Side-chain replacements in a minibinder against a Weissella DUF669 protein

The target is a DUF669 domain-containing protein from Weissella, and the sequence used may be one domain of it. Its site combines strands bearing aromatic and acidic side chains with a lysine-bearing loop. The binder is a helical protein of 66 residues. All complexes are computer models, and the binding outcomes drawn from them are predictions, not measurements.

Target sequence: MAYTHNKANGEGNRSIELAGSYNVRILETSEATYSQQGNPSMNLNYQVLDGSQAGRVISFDSFTDTQNSNWKIDRILNVINFPDGQSFQGEGLSGVVQALIGKTIRITTDWEQRTQGKNAGKWYPNVTDYAVYQQNNVSETFNDKPRPQENSAGQVTKANDDAFANYNNQKQQTTGTQPAQNQQQGFTTNQMYGSGQAASANAFPGGQPVDIPDDQLPF

Starting binder sequence: SRLAVIERLEREAKTAAQLLKAILMLKGIISNLEHQGDEWWDEEQKAMDQATALYAKLKVEYAALQ

Computed backbone of the complex, before any changes:
Amino acid sequence: MAYTHNKANGEGNRSIELAGSYNVRILETSEATYSQQGNPSMNLNYQVLDGSQAGRVISFDSFTDTQNSNWKIDRILNVINFPDGQSFQGEGLSGVVQALIGKTIRITTDWEQRTQGKNAGKWYPNVTDYAVYQQNNVSETFNDKPRPQENSAGQVTKANDDAFANYNNQKQQTTGTQPAQNQQQGFTTNQMYGSGQAASANAFPGGQPVDIPDDQLPF
Amino acid sequence: SRLAVIERLEREAKTAAQLLKAILMLKGIISNLEHQGDEWWDEEQKAMDQATALYAKLKVEYAALQ
Repeated sequence: MAYTHNKANGEGNRSIELAGSYNVRILETSEATYSQQGNPSMNLNYQVLDGSQAGRVISFDSFTDTQNSNWKIDRILNVINFPDGQSFQGEGLSGVVQALIGKTIRITTDWEQRTQGKNAGKWYPNVTDYAVYQQNNVSETFNDKPRPQENSAGQVTKANDDAFANYNNQKQQTTGTQPAQNQQQGFTTNQMYGSGQAASANAFPGGQPVDIPDDQLPF
Repeated sequence: SRLAVIERLEREAKTAAQLLKAILMLKGIISNLEHQGDEWWDEEQKAMDQATALYAKLKVEYAALQ
């Protein structure tokens, strides 16, 4: 058994405090799951490798295998450069998770506000793009966006969130917490979570997104 | 609801294949609740507690069939 000590990781279970683009490792705590609707899913967790946030984590980057959502799975597999047509064995997405654990990539993050539940109004990191690891980390000076203040100045989100609670109890399963990126540095490079091609982002109207909006439960 | 799903999994998961899928669905429920943050309404806390307990139980049952 080998343990590699990293002094920056002494606080490695703490979340990032600045949004931006980071070189990361996909952590062993990443896991295959199923959604409440029974669709194969996975959650990826990341640890920052360098820069001022080295050792801190981004958690719960969610992927679900449905006709309309599996492009996000293929987006991250493309970044790792797995061969086209490769199969991954195991229950649900277990083989995909095993193949991803330990890999290094670059992710772009922004703050996303919870709109539902007791944590409504709080801001959490959200992954908005994927790219190949960047050896020189040239964007570190742009990793400077602090967590917004929780709703101390704006109470309006509570009222609006009650209207939306009925639609998508399951959005956390598809995208972590909610799919929307609000205002990110630079650009929204795709609709769902990947980076890459504008054409790919525009292709998602196929498939069926509706598996995800319902939980399979009556309320 | 999450509680309804958990109760269904407890009733219906019998075979090794069903147990494995139920275990992974319970993992999904637990992870979803953790992702929401660290504060939960009473119903969400109940779902977390029940999902955690059933998850542990079904892992034992699954291991016994292997």

The binder's second helix initially lies against target Glu31, Thr33, Tyr34 and Phe60, and the following loop meets target Lys118, Asn119 and Lys122. Each variant is compared with its parent, the best design up to that point. Replaced residues always belong to the binder.

The first variant has glutamine in place of Arg2, serine in place of Asn32 and valine in place of Glu39. Arg2 grazes target Gln36 and Asn32 has no steady partner, while Glu39 touches target Lys118, forms a backbone hydrogen bond with Asn119 and makes a salt bridge to Lys122. The variant is predicted to show a large loss in affinity. The pose shifts and Val39 keeps only the Lys118 contact, so losing the charge pair is a plausible cause.

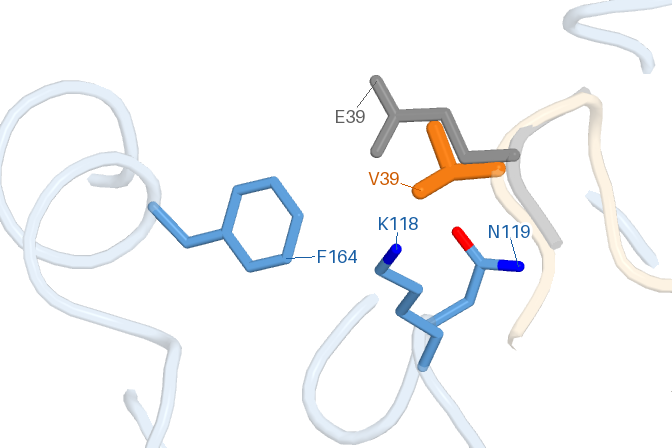
Valine in place of Glu39 near target Lys118 and Asn119, with the old side chain gray, the new one orange and target residues blue. These views use one predicted model apiece and draw its polar contacts as dashes; the description keeps to bonds found in a majority of the models.

The next variant carries glutamate in place of Lys27 and aspartate in place of Glu39. Lys27 rests on target Thr33 and pairs with Glu31, and Glu39 pairs with target Lys122. The binder is expected to hold on far more loosely than the parent. No reliable binding arrangement emerges. Glu27 would face a like charge, and the shorter Asp39 may not reach its lysine.

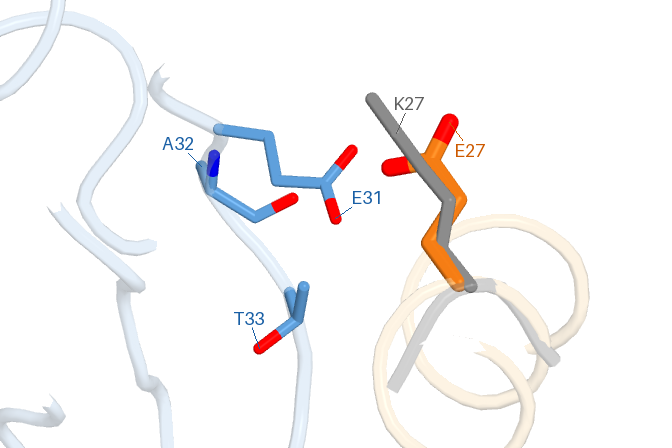
Glutamate in place of Lys27, overlaid on the parent's pose, with target Glu31 and Thr33.

Lysine in place of Leu20 comes with glutamate in place of Asp38. Leu20 lies against target Glu91, and Asp38 only brushes target Asn119, Lys122 and Tyr124. Together these replacements improve predicted binding. In a shifted pose, Lys20 touches Glu91 and target Phe219, while Glu38 forms a salt bridge with Lys122 and hydrogen bonds with Tyr124 and, through its backbone, Asn119. Glutamate's longer reach and a positive charge near Glu91 may both help. This variant becomes the parent.

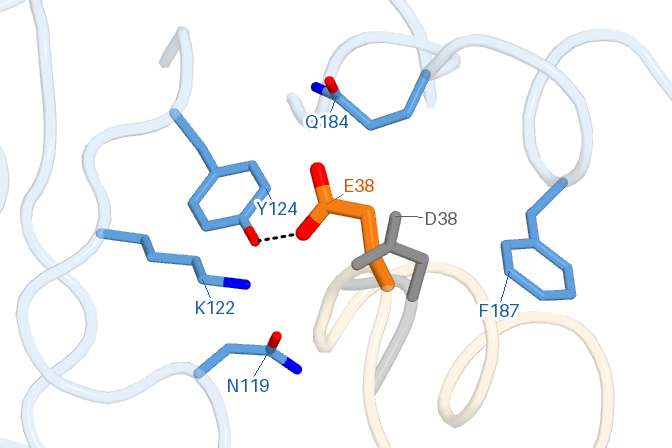
Glutamate in place of Asp38, with target Asn119, Lys122 and Tyr124.

Glutamine in place of Arg2 is now paired with aspartate in place of Glu43. Arg2 skims target Gln36, and Glu43 makes no lasting contact. Predicted affinity stays about the same. The new side chains remain peripheral, although a shift brings binder Val60 against target Pro209 and Asp211. This suggests that Gln2 was not the main liability in the first variant. The parent is retained.

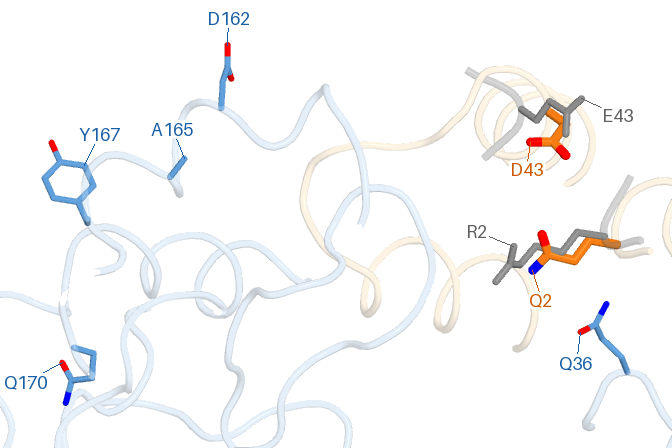
Glutamine in place of Arg2 and aspartate in place of Glu43, with target Gln36, Asp162 and Tyr167.

Another variant has alanine in place of Val5, lysine in place of Asn32 and phenylalanine in place of Tyr62. Val5 grazes target Gln36, Asn32 has no steady partner, and Tyr62 sits against target Pro218 and Phe219. In the model, the combination seems to hurt binding severely. Phe62 preserves the ring contacts and Lys32 just reaches target Phe60, but the pose moves and binder Glu38 and Glu39 both lose target Lys122. The contacts do not reveal which replacement is responsible.

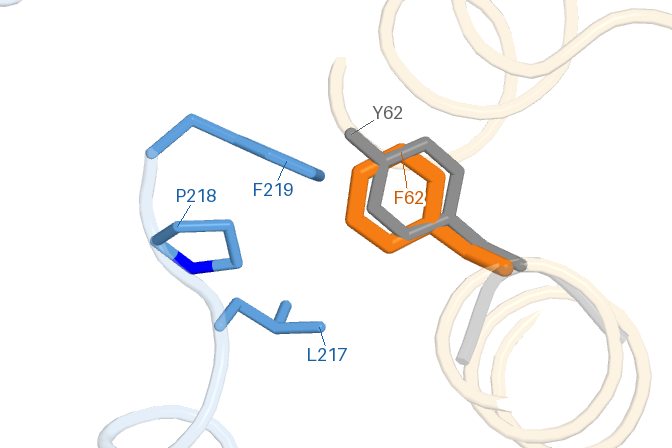
Phenylalanine in place of Tyr62, with target Leu217, Pro218 and Phe219.

Lysine in place of Leu24 is tested with leucine in place of Ala56. Leu24 nestles among target Thr33, Tyr34, Glu91 and Phe219, with a backbone-to-backbone hydrogen bond to Tyr34. Ala56 lightly touches target Asp211. The binder is predicted to show a large loss in affinity, and the model finds no dependable pose. A charge may be poorly tolerated between the aromatic rings, though added bulk at position 56 could also interfere.

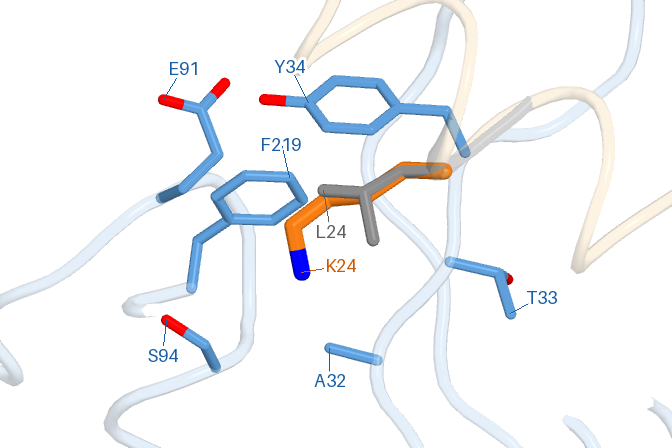
Lysine in place of Leu24, overlaid on the parent's pose, with target Thr33, Tyr34, Glu91 and Phe219.

The following variant has phenylalanine in place of His35, serine in place of Thr52 and methionine in place of Lys59. His35 contacts target Phe60 and Pro179 and forms a backbone hydrogen bond with Arg114, while Thr52 has no regular partner. Lys59 pairs with target Asp211 and Asp214, hydrogen-bonds to the Ile212 backbone and lies along Ile212 and Leu217. The modelled binder holds on much more loosely than the parent. It adopts a different pose, where Phe35 still meets Phe60 and Arg114 but Met59 has no steady contact. Removing the charge that engages the aspartates probably contributes.

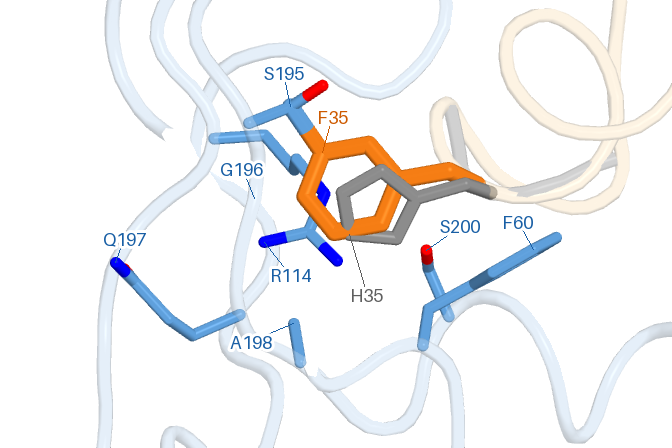
Phenylalanine in place of His35, with target Phe60, Arg114 and Ala198.

Arginine in place of Lys27 accompanies aspartate in place of Gly28. Lys27 lies on target Glu31 and Thr33, and Gly28 skims target Thr33 and Tyr34. These replacements strongly impair predicted binding, leaving no well-defined complex. Arginine conserves the charge but has a broader tip, and aspartate adds an acidic side chain where there was none, so crowding against the strand is a possible explanation.

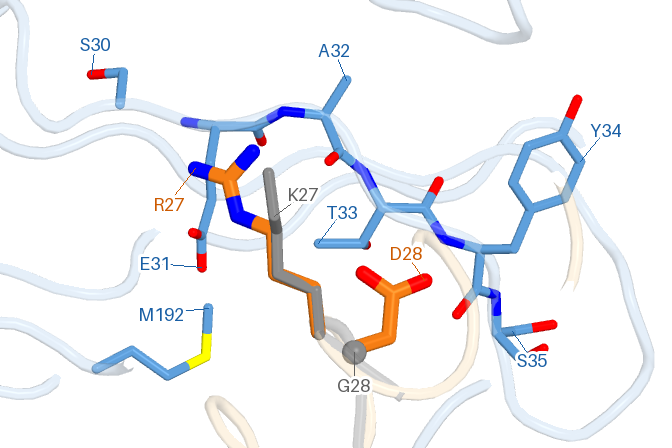
Arginine in place of Lys27 and aspartate in place of Gly28, overlaid on the parent's pose, with target Glu31, Thr33 and Tyr34.

Next come phenylalanine in place of Lys20, serine in place of His35 and glutamate in place of Ala53. Lys20 touches target Glu91 and Phe219, His35 meets target Phe60, Pro179 and Arg114, and Ala53 has no steady contact. Predicted affinity falls sharply. Ser35 keeps Phe60 and the backbone bond to Arg114, but the pose shifts and binder positions 20, 23 and 24 all lose Phe219. That lost hydrophobic packing may account for part of the decline.

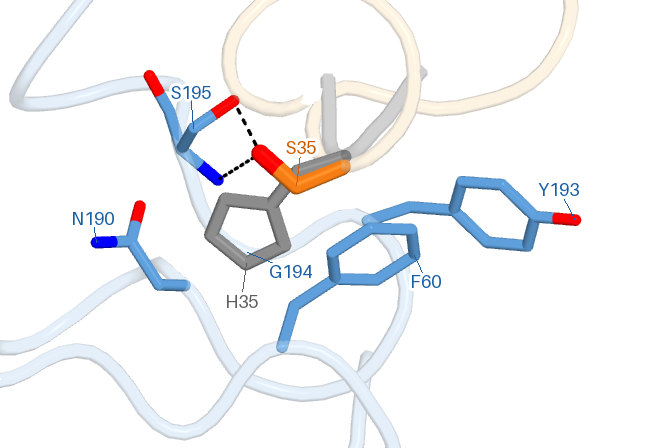
Serine in place of His35, with target Phe60, Asn190 and Tyr193.

A further variant has arginine in place of Leu24, phenylalanine in place of Glu44 and lysine in place of Ala56. Leu24 occupies the patch around target Tyr34 and Phe219, Glu44 has no lasting contact, and Ala56 grazes target Asp211. The set seems to hurt computed binding badly, and no pose is assigned with confidence. A charge at position 24 has again been combined with a larger residue at 56, so the two suspects cannot be separated.

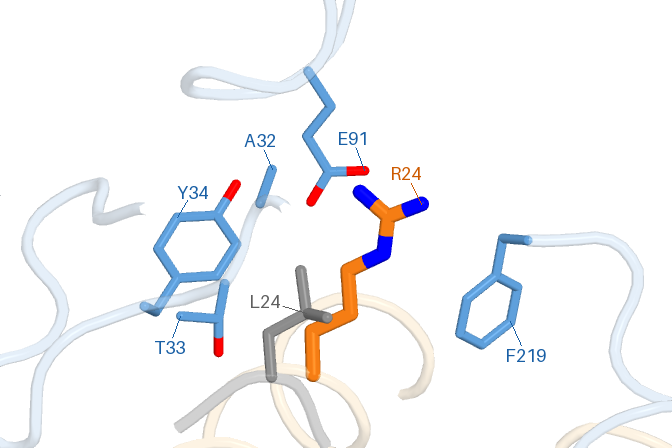
Arginine in place of Leu24, with target Thr33, Tyr34, Glu91 and Phe219.

Alanine in place of Gln36 is combined with lysine in place of Glu39. Both original residues form backbone hydrogen bonds with target Asn119, and Glu39 also touches Lys118 and pairs with Lys122. The binder is expected to show a loss in affinity. The backbone bonds survive a shift in pose, but Lys122 loses its salt bridges to both positions 38 and 39. A lysine is probably ill suited to this positively charged loop.

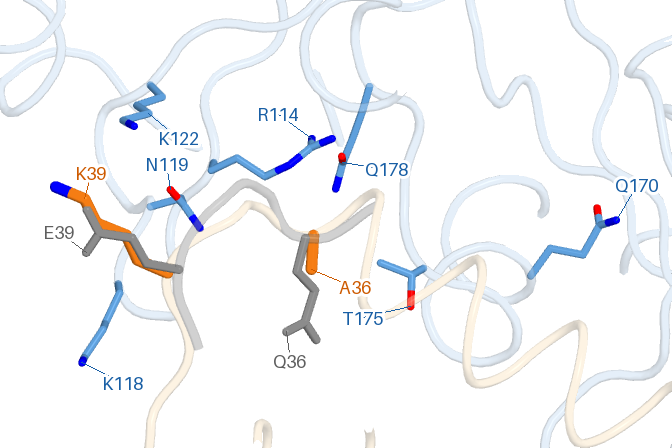
Alanine in place of Gln36 and lysine in place of Glu39, with target Lys118, Asn119 and Lys122.

Valine in place of Leu9 is introduced with arginine in place of Tyr55. Leu9 makes no steady target contact, whereas Tyr55 touches and hydrogen-bonds to target Asp214. The binder is predicted to hold on more tightly than the parent. Arg55 forms a salt bridge with Asp214, the likelier source of the gain because Val9 stays out of contact. The pose shifts, bringing binder His35 against target Arg114 but costing binder Glu38 its salt bridge and Met25 some packing. Both replacements are carried forward.

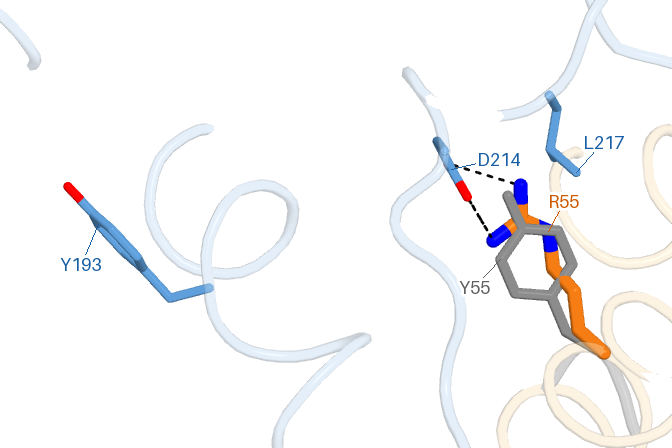
Arginine in place of Tyr55, with target Tyr193, Asp214 and Leu217.

The next variant has threonine in place of Val5, lysine in place of Glu34 and aspartate in place of Trp41. Val5 and Glu34 brush target Gln36 and Asn190, respectively, and Trp41 rests on target Gly117 and Lys118. Together the replacements improve modelled binding. Thr5 hydrogen-bonds to Gln36, Lys34 grazes target Met192, and Asp41 stays against Lys118. As the pose adjusts, binder Lys20 gains a salt bridge with target Glu91, and binder Gln36 a backbone bond with target Arg114. These polar contacts may share the credit. This variant becomes the parent.

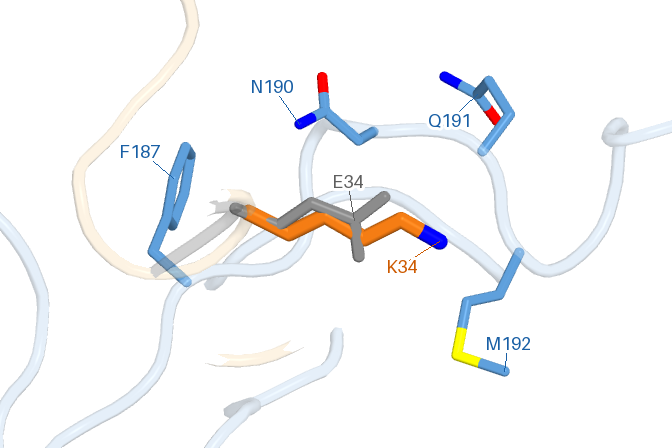
Lysine in place of Glu34, with target Phe187, Asn190 and Met192.

Valine in place of Met25 joins aspartate in place of Gln36 and methionine in place of Lys59. Met25 touches target Gln36, the binder's own Gln36 makes backbone bonds to target Arg114 and Asn119, and Lys59 bridges target Asp211 and Asp214. Predicted affinity goes down. In the shifted pose, Val25 meets target Tyr34, Asp36 loses the Arg114 bond, and Met59 merely skims target Gln216, Leu217 and Pro218. Both variants with Met59 lose the salt bridges, which points to a need for positive charge there.

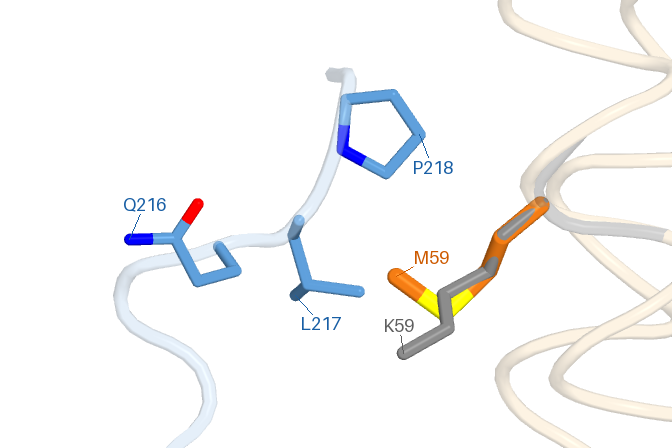
Methionine in place of Lys59, with target Gln216, Leu217 and Pro218.

Alanine in place of Gly37 is tested with glutamine in place of Glu39. Gly37 lightly touches target Asn119 and Tyr124, and Glu39 engages target Lys118, Asn119 and Lys122. The pair seems to hurt predicted binding greatly, and no reliable complex results. Glutamine keeps the length of glutamate without its charge, and alanine may restrict a turn that glycine permits.

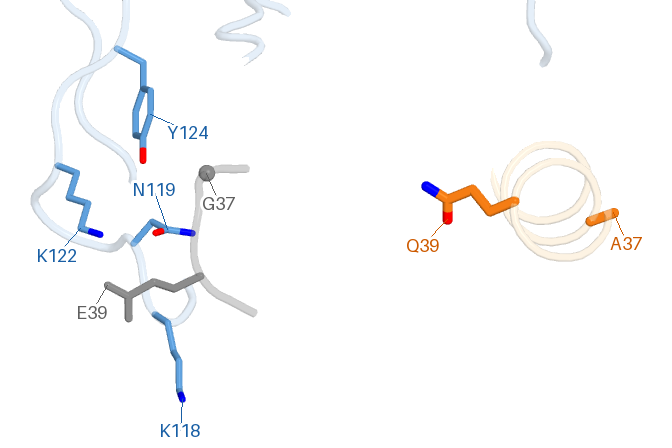
Alanine in place of Gly37 and glutamine in place of Glu39, overlaid on the parent's pose, with target Lys118, Asn119, Lys122 and Tyr124.

The best design overall therefore carries Thr5, Val9, Lys20, Lys34, Glu38, Asp41 and Arg55. It is predicted to bind far better than the starting design, with a confidently modelled interface in which Glu38 again pairs with target Lys122.

Final binder sequence: SRLATIERVEREAKTAAQLKKAILMLKGIISNLKHQGEEWDDEEQKAMDQATALRAKLKVEYAALQ

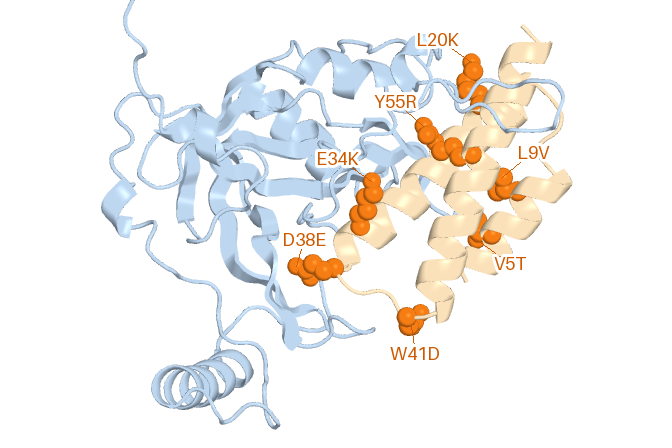
The final complex, with the target pale blue, the binder pale orange and side chains that differ from the start as orange spheres.

The predictions favor a binder that matches the target's charges around a hydrophobic contact, although no replacement was tested alone. Binder Leu24, with Ile23 and Tyr62, supplies nonpolar packing against target Phe219, and Leu24 also meets Tyr34. Positive side chains suit the target's acidic residues: Lys20 for Glu91, Lys27 for Glu31 and Asp214, Arg55 for Asp214, and Lys59 for Asp211 and Asp214. Glutamates at binder positions 38 and 39 suit target Lys122. Binder His35 is best kept against target Phe60 and Arg114, and Thr5 offers a hydroxyl to target Gln36.

The predictions argue against a charge at binder position 24, an acid at 27, a neutral residue at 59, and shortening, neutralizing or reversing the charge of Glu39. Enlarging Gly28, Gly37 or Ala56 also calls for caution, since every variant that does so lacks a reliable modelled pose.